A tyrosine sits among the helices of this site on AGAP010889-PA, a protein from the Anopheles gambiae mosquito complex, with an arginine about one turn away.

The target sequence: MNMGVTQYKPYEVVKKPVENKIIYCVNKTPYRNTEYLMTIFDLKDVFFPYISLEVCRRVLNALDINLFIGNSLQYQALQEAGRTNVDKMPMIQVTDVMTYMPQLQYMIRSSNLNQESQANKRARIS

The starting 70-residue minibinder: MKSSSSSEANKRFKISAAMWKKIIAFEAGGNERLYARFLEVGKKEFPDGEQEWSQNELEEFFEKIAKELQ

Folding the sequences together gives this model.
Amino acid sequence: MNMGVTQYKPYEVVKKPVENKIIYCVNKTPYRNTEYLMTIFDLKDVFFPYISLEVCRRVLNALDINLFIGNSLQYQALQEAGRTNVDKMPMIQVTDVMTYMPQLQYMIRSSNLNQESQANKRARIS
Amino acid sequence: MKSSSSSEANKRFKISAAMWKKIIAFEAGGNERLYARFLEVGKKEFPDGEQEWSQNELEEFFEKIAKELQ
Repeated sequence: MNMGVTQYKPYEVVKKPVENKIIYCVNKTPYRNTEYLMTIFDLKDVFFPYISLEVCRRVLNALDINLFIGNSLQYQALQEAGRTNVDKMPMIQVTDVMTYMPQLQYMIRSSNLNQESQANKRARIS
Repeated sequence: MKSSSSSEANKRFKISAAMWKKIIAFEAGGNERLYARFLEVGKKEFPDGEQEWSQNELEEFFEKIAKELQ
């Protein structure tokens, strides 16, 4: 074994700019840094904080966006980086988030309009 | 509701033909008559290739057709 080589973990978490927000991302393939995943909890919490995770999952499913259940090392890396994710929280490729963000934004907006306008009703004073 | 006050909602983005079918299925919410109507009008106006829409344009399109079928 080479004593001067730093040891690389099979999974590492990096902070990446995704749609002008910093997101904790973990590599999809062990020892490779070409593809990254983020949890759908972070997708919802950072970009769509006013909706439930259920709505977020429904829109993702409607767009047939691939979701991945990570392995234990990926979730451990996320937890060590400070993300308090539950085991089996689905993850999404960061490139898919970047590609489909406009469609996600519209469909989530459309879902909210079907459930009632919240802000405008609270602003009424009579 | 208010839909005219946001410049972000007027920014257009590309929607492929495959993505269009997924969006109209979502908007129809399982209503087969709505789906067929969304598909029919969409095919007539955007027969092939990518189309560009803003959020406001999509909202108006789906809202108008849904009102026609009430």

That pair is the target's Y106 and R109. The binder meets them with its first and third helices, while a short strand lies against the target's P102 and Q103. Every structure and outcome here is computed, with no binding measured. Each mutant is a set of binder edits made to the incumbent, the best design so far.

Q: What do K22R, Q55Y and L58G do? K22 forms a salt bridge with the target's D64, Q55 hydrogen-bonds to its R109, and both Q55 and L58 rest against its Y106.

A: The mutant ranks far lower and has no reliable pose. Glycine removes a hydrophobic side chain and may loosen the third helix, though any of the edits could contribute.

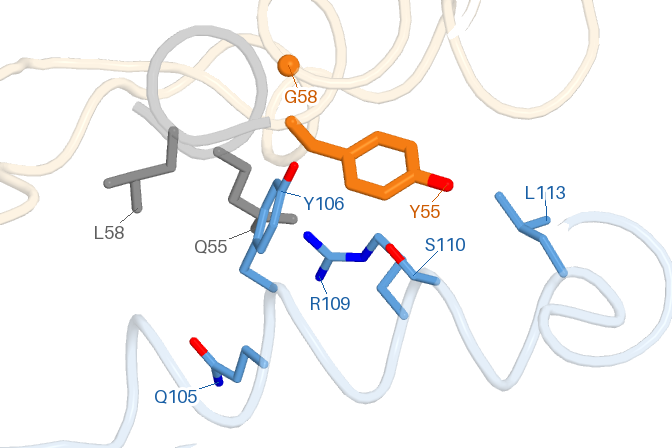
Q55Y and L58G near the target's Y106 and R109, with old side chains gray, new ones orange and target residues blue. In every panel, a dashed line is a polar contact in that particular model; a bond that most other predictions lack is treated as absent in the text.

Q: How about K2T, E27I and Q55E? K2 has no stable contact, E27 hydrogen-bonds to the target's Y106 and S110, and Q55 to its R109.

A: Binding is predicted to weaken, and the binder's placement becomes uncertain. Isoleucine cannot make E27's side-chain hydrogen bonds, which is one possible cause.

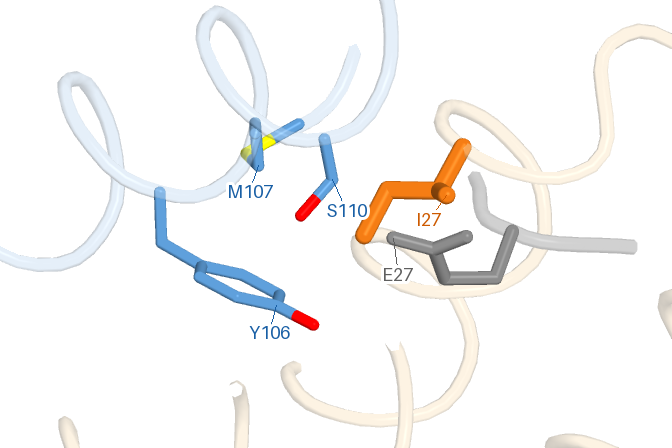
E27I beside the target's Y106, M107 and S110.

Q: What follows from A9L, F13N and E27A? A9 grazes the target's R109, F13 lies against its P102 and Q103, and E27 bonds to its Y106 and S110.

A: This mutant ranks much lower, without a dependable pose. Aromatic rings pack well on proline, so the small, polar asparagine may be a poor substitute, but E27's bonding group goes too.

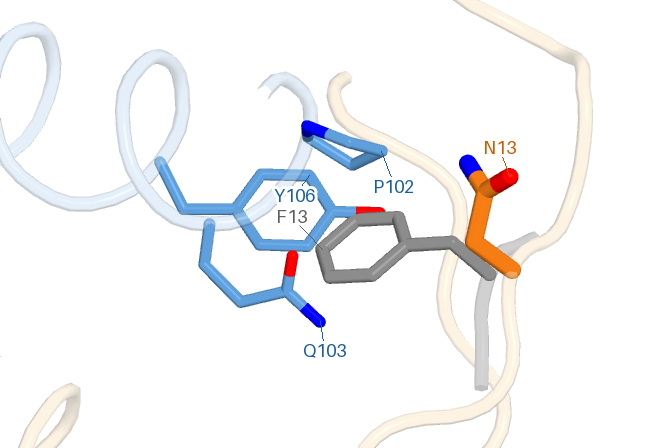
F13N with the target's P102, Q103 and Y106.

Q: What about M1S, K2S and W20M, where none of the old residues steadily touches the target?

A: The mutant ranks higher and becomes the incumbent. The new residues also stay off the target, but the binder's I23 now packs against the target's Y106. W20M might let the first helix settle differently, although the contacts offer no direct explanation.

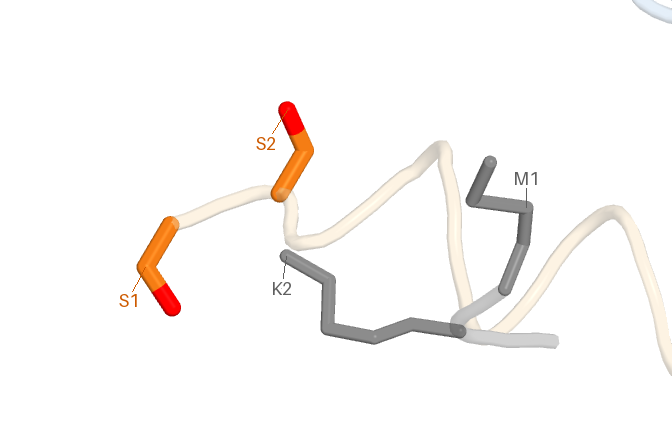
M1S and K2S, with the old binder laid onto the new pose and no target residue near enough to draw.

Q: How do K22R, I23M, E59H and F62M fare? K22 and E59 form salt bridges with the target's D64 and R109, respectively, while I23 and F62 contact its Y106.

A: Weaker binding is predicted. Both methionines touch the target's Y106, and M23 also reaches its Q103 and M107. However, neither R22 nor H59 keeps its salt bridge, and the binder's E27 lets go of Y106. The lost charge pairs plausibly outweigh the added packing.

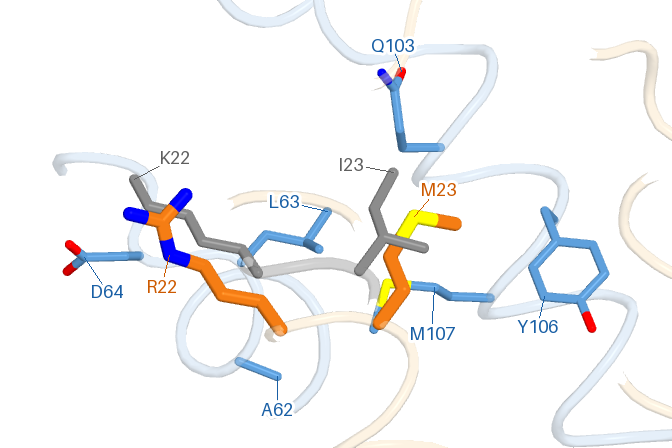
K22R and I23M near the target's L63, D64, Y106 and M107.

Q: What happens with E8Y, A9W and E59V? E8 and A9 only brush the target's Q105 and R109, respectively, and E59 pairs with R109.

A: The mutant ranks lower. Y8 hydrogen-bonds to the target's Q105, W9 leans on its R109 and V59 meets its L113. These gains apparently fail to make up for the salt bridge, which valine cannot form.

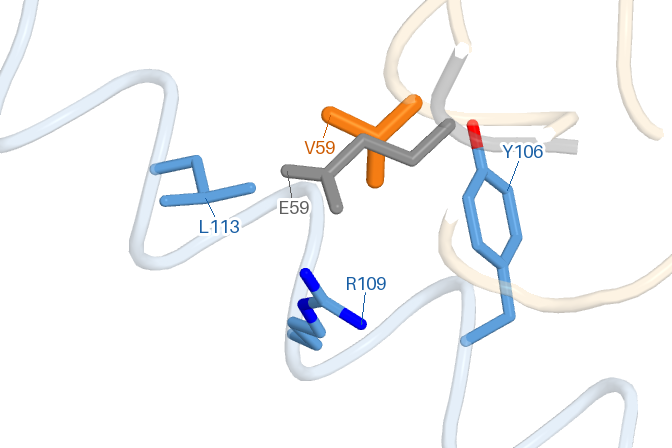
E59V with the target's Y106, R109 and L113.

Q: And K22L, F26Q and F62L? K22 pairs with the target's D64, F26 covers its V59, A62 and M107, and F62 touches its Y106.

A: Predicted binding weakens sharply, and no trustworthy pose emerges. Leucine cannot pair with an acid, and glutamine seems ill suited to a hydrophobic patch, but their effects cannot be separated from that of F62L.

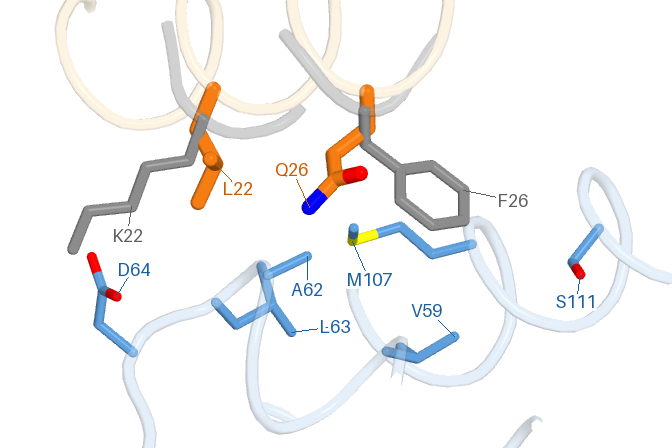
F26Q and K22L laid onto the earlier pose, near the target's V59, A62, D64 and M107.

Q: What comes of M19T, Q55H and E59D? M19 packs against the target's L63, Y100 and Q103, Q55 against its Q105 and Y106, and E59 pairs with its R109.

A: This mutant is predicted to bind much more tightly and takes over as incumbent. D59 keeps the salt bridge while adding packing and hydrogen bonds with the target's Y106. H55 bonds to the backbone of the target's P102, T19 only skims its old partners, and the binder's I23 shifts from Y106 to the target's M107. The shorter acid may fit better between tyrosine and arginine, though no edit is tested alone.

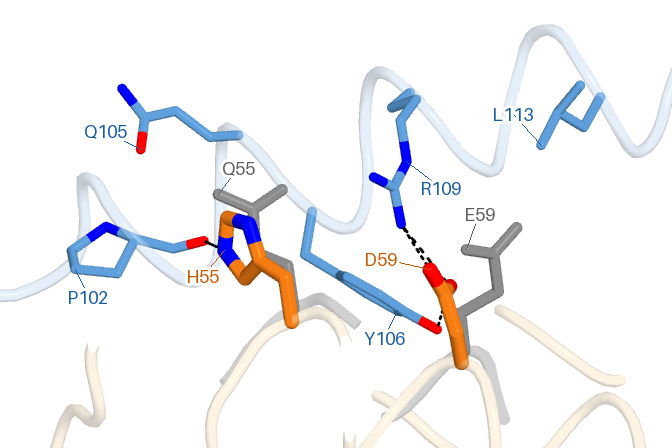
Q55H and E59D with the target's P102, Y106 and R109.

Q: Where do T19M, H55Q and D59F lead? T19 lightly touches the target's L63, Y100 and Q103, H55 bonds to its P102 backbone, and D59 engages its Y106 and R109.

A: They rank lower. M19 regains its packing, Q55 bonds to the target's R109, and F59 spreads across its Y106, R109, S110 and L113. As with histidine and valine here, the salt bridge is gone, suggesting that charge matters more than coverage at position 59.

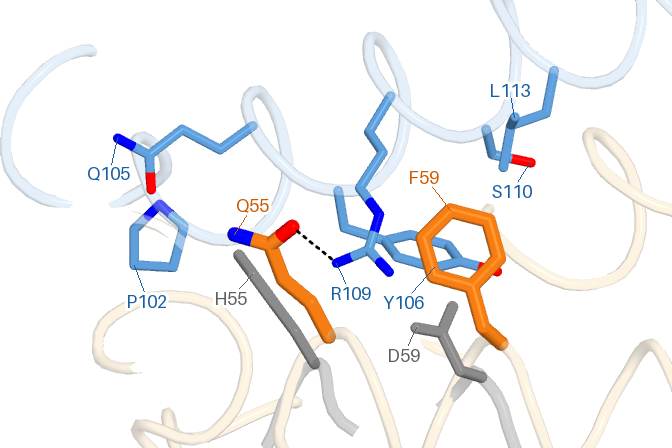
D59F and H55Q near the target's Y106, R109 and L113.

Q: What is the effect of A9L, I24A, N31D and F38Y, at positions that currently have no stable target contact?

A: They are predicted to strengthen binding, giving a new incumbent. Only L9 reaches the target, packing on R109, whose long hydrocarbon stem can suit a leucine. The binder's H55 switches its hydrogen bond from the target's P102 to R109, and I23 regains the target's Y106. L9 may help, but the other edits could act through the fold.

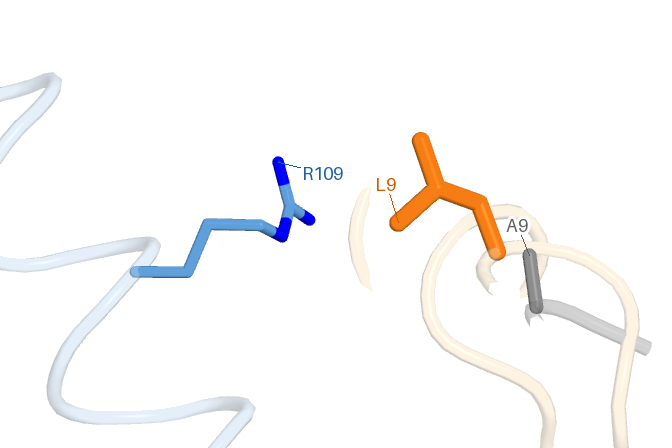
A9L beside the target's R109.

Q: How does the binder respond to L9I, K14R, E63M and A66V? L9 rests on the target's R109, K14 makes a backbone hydrogen bond with its Q103, and the others lack steady contacts.

A: The mutant ranks lower. R14 keeps the backbone bond, but I9 loses the target's R109, as does the hydrogen bond from the binder's H55. A looser hold on that arginine is a plausible reason.

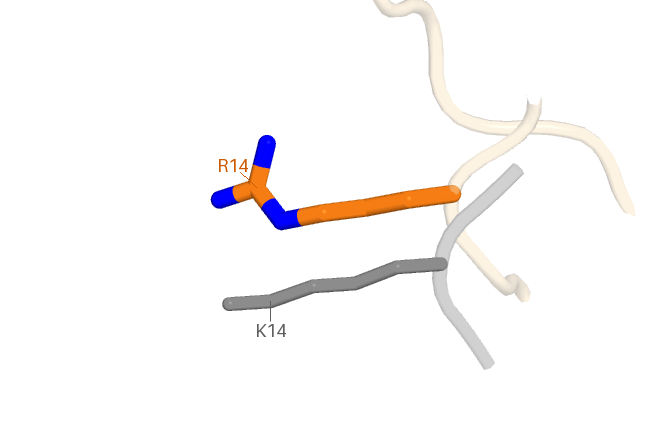
K14R, with no target residue close enough to draw.

Q: What do F26S, E27Y and K67I bring? F26 now contacts the target's R58, V59, A62, M107 and S111, E27 bonds to its S110, and K67 has no regular partner.

A: Far weaker binding is predicted, with no convincing pose. Serine would probably leave F26's patch uncovered, and a bulky tyrosine next door may add to the problem.

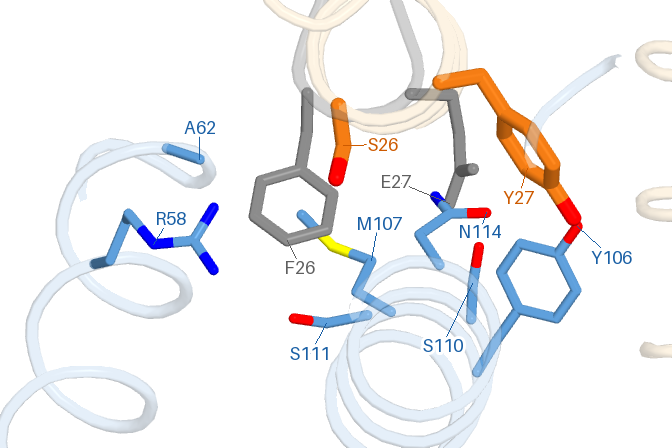
F26S and E27Y laid onto the earlier pose, near the target's A62, M107 and S110.

Q: How about F13L, D31E and A66F? Only F13 steadily touches the target, at P102 and Q103.

A: The mutant ranks far lower and cannot be placed with confidence. Leucine is hydrophobic but lacks the flat ring, which may matter against proline. A66F could also disturb the fold.

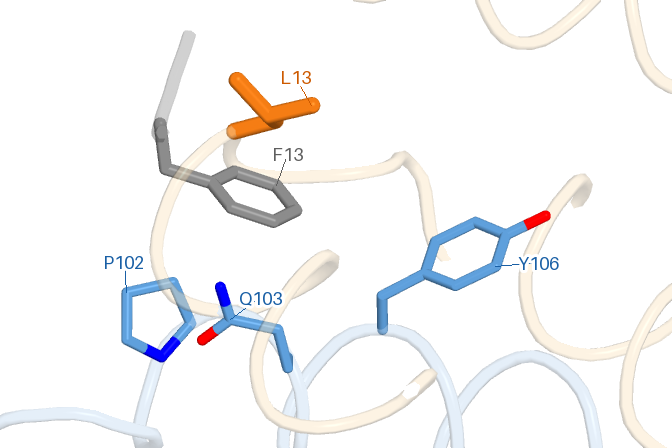
F13L laid onto the earlier pose, with the target's P102, Q103 and Y106.

Q: What if F13L comes with I15T and T19S? F13 lies on the target's P102 and Q103, I15 grazes Q103, and T19 skims the target's L63, Y100 and Q103.

A: Again predicted binding is much weaker and the pose unreliable. A similar result with different companions strengthens the suspicion that position 13 needs its ring.

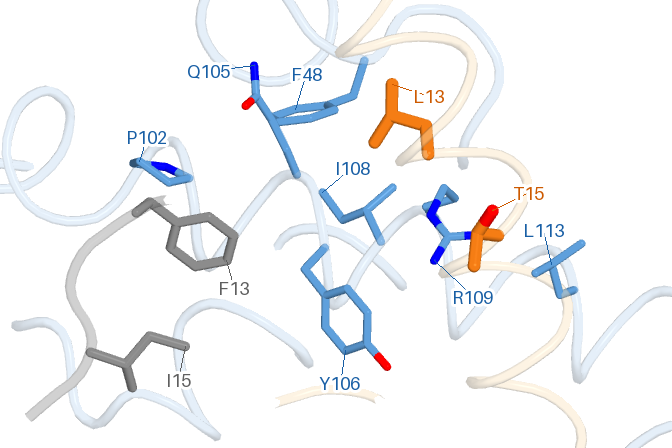
F13L and I15T laid onto the earlier pose, near the target's P102, Q105 and Y106.

Q: What happens with F26H, E27L and K67S? F26 covers the patch around the target's A62 and M107, E27 bonds to its S110, and K67 has no lasting contact.

A: This mutant ranks much lower. H26 keeps the target's A62 and M107 and hydrogen-bonds to its S111, but loses its R58 and V59. L27 only brushes the target's Y106 and S110. Reduced hydrophobic cover and the missing S110 bond probably both count.

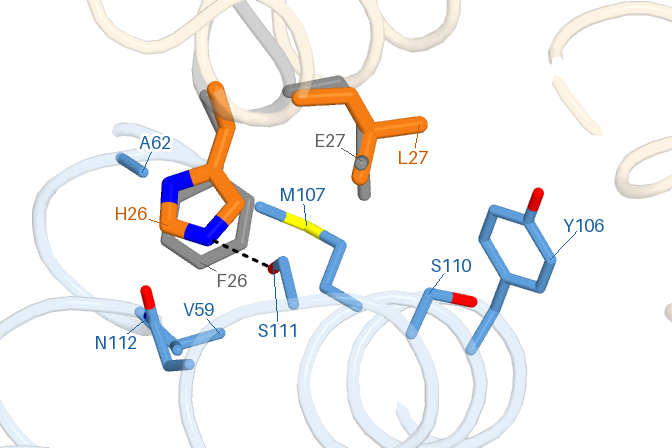
F26H and E27L near the target's V59, M107, S110 and S111.

Q: And K14P, H55Q and E63Q? K14 bonds through its backbone to the target's Q103, H55 touches its Q105 and Y106 and bonds to its R109, and E63 has no steady partner.

A: The ranking is about the same, so the incumbent stays. P14 retains the backbone bond, and Q55 still touches the target's Y106 and bonds to its R109. Preserving those interactions likely explains the tolerance.

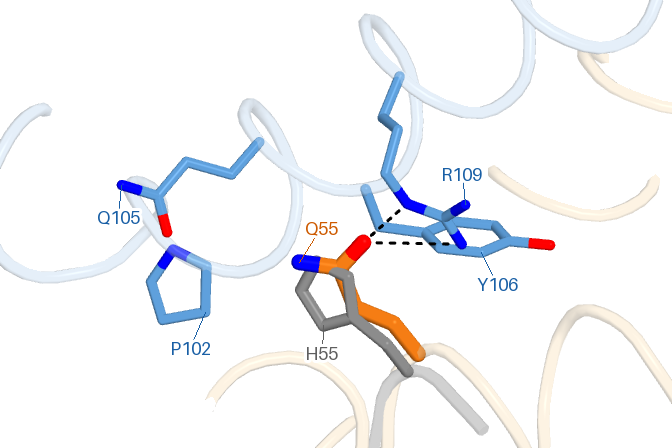
H55Q with the target's Q105, Y106 and R109.

The overall best design carries M1S, K2S, A9L, M19T, W20M, I24A, N31D, F38Y, Q55H and E59D. It ranks far higher than the start, with a confidently predicted interface.

Its sequence: SSSSSSSELNKRFKISAATMKKIAAFEAGGDERLYARYLEVGKKEFPDGEQEWSHNELDEFFEKIAKELQ

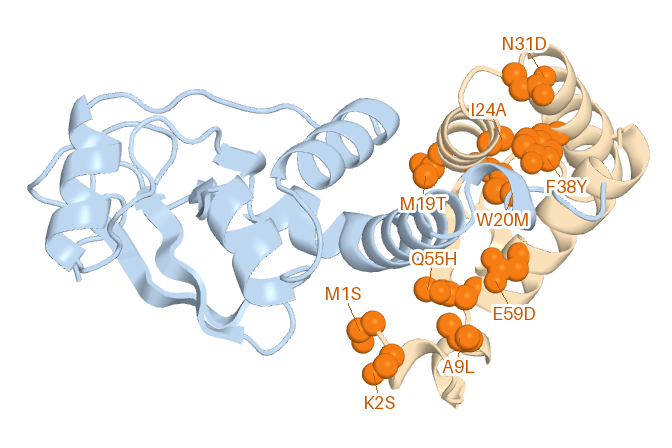
The final complex, with the target pale blue, the binder pale orange and side chains that differ from the start as orange spheres.

The predictions favor a binder that surrounds the target's Y106 and R109. That means an acid at binder position 59, with aspartate in the best design, histidine or glutamine at 55, and probably leucine at 9. The binder's I23, L58 and F62 supply hydrophobic packing on the tyrosine.

On the flanks, they favor phenylalanine at 13 against the target's P102 and at 26 over its V59, A62 and M107. The binder's K22 pairs with the target's D64, and E27 bonds to its S110. Position 14 bonds through its backbone and appears less particular.

The changes to avoid are shrinking either flanking phenylalanine or making it polar, removing the hydrogen-bonding side chain at 27, and trading a salt bridge for extra packing. Since edits always come in groups, these preferences remain inferences from recurring patterns.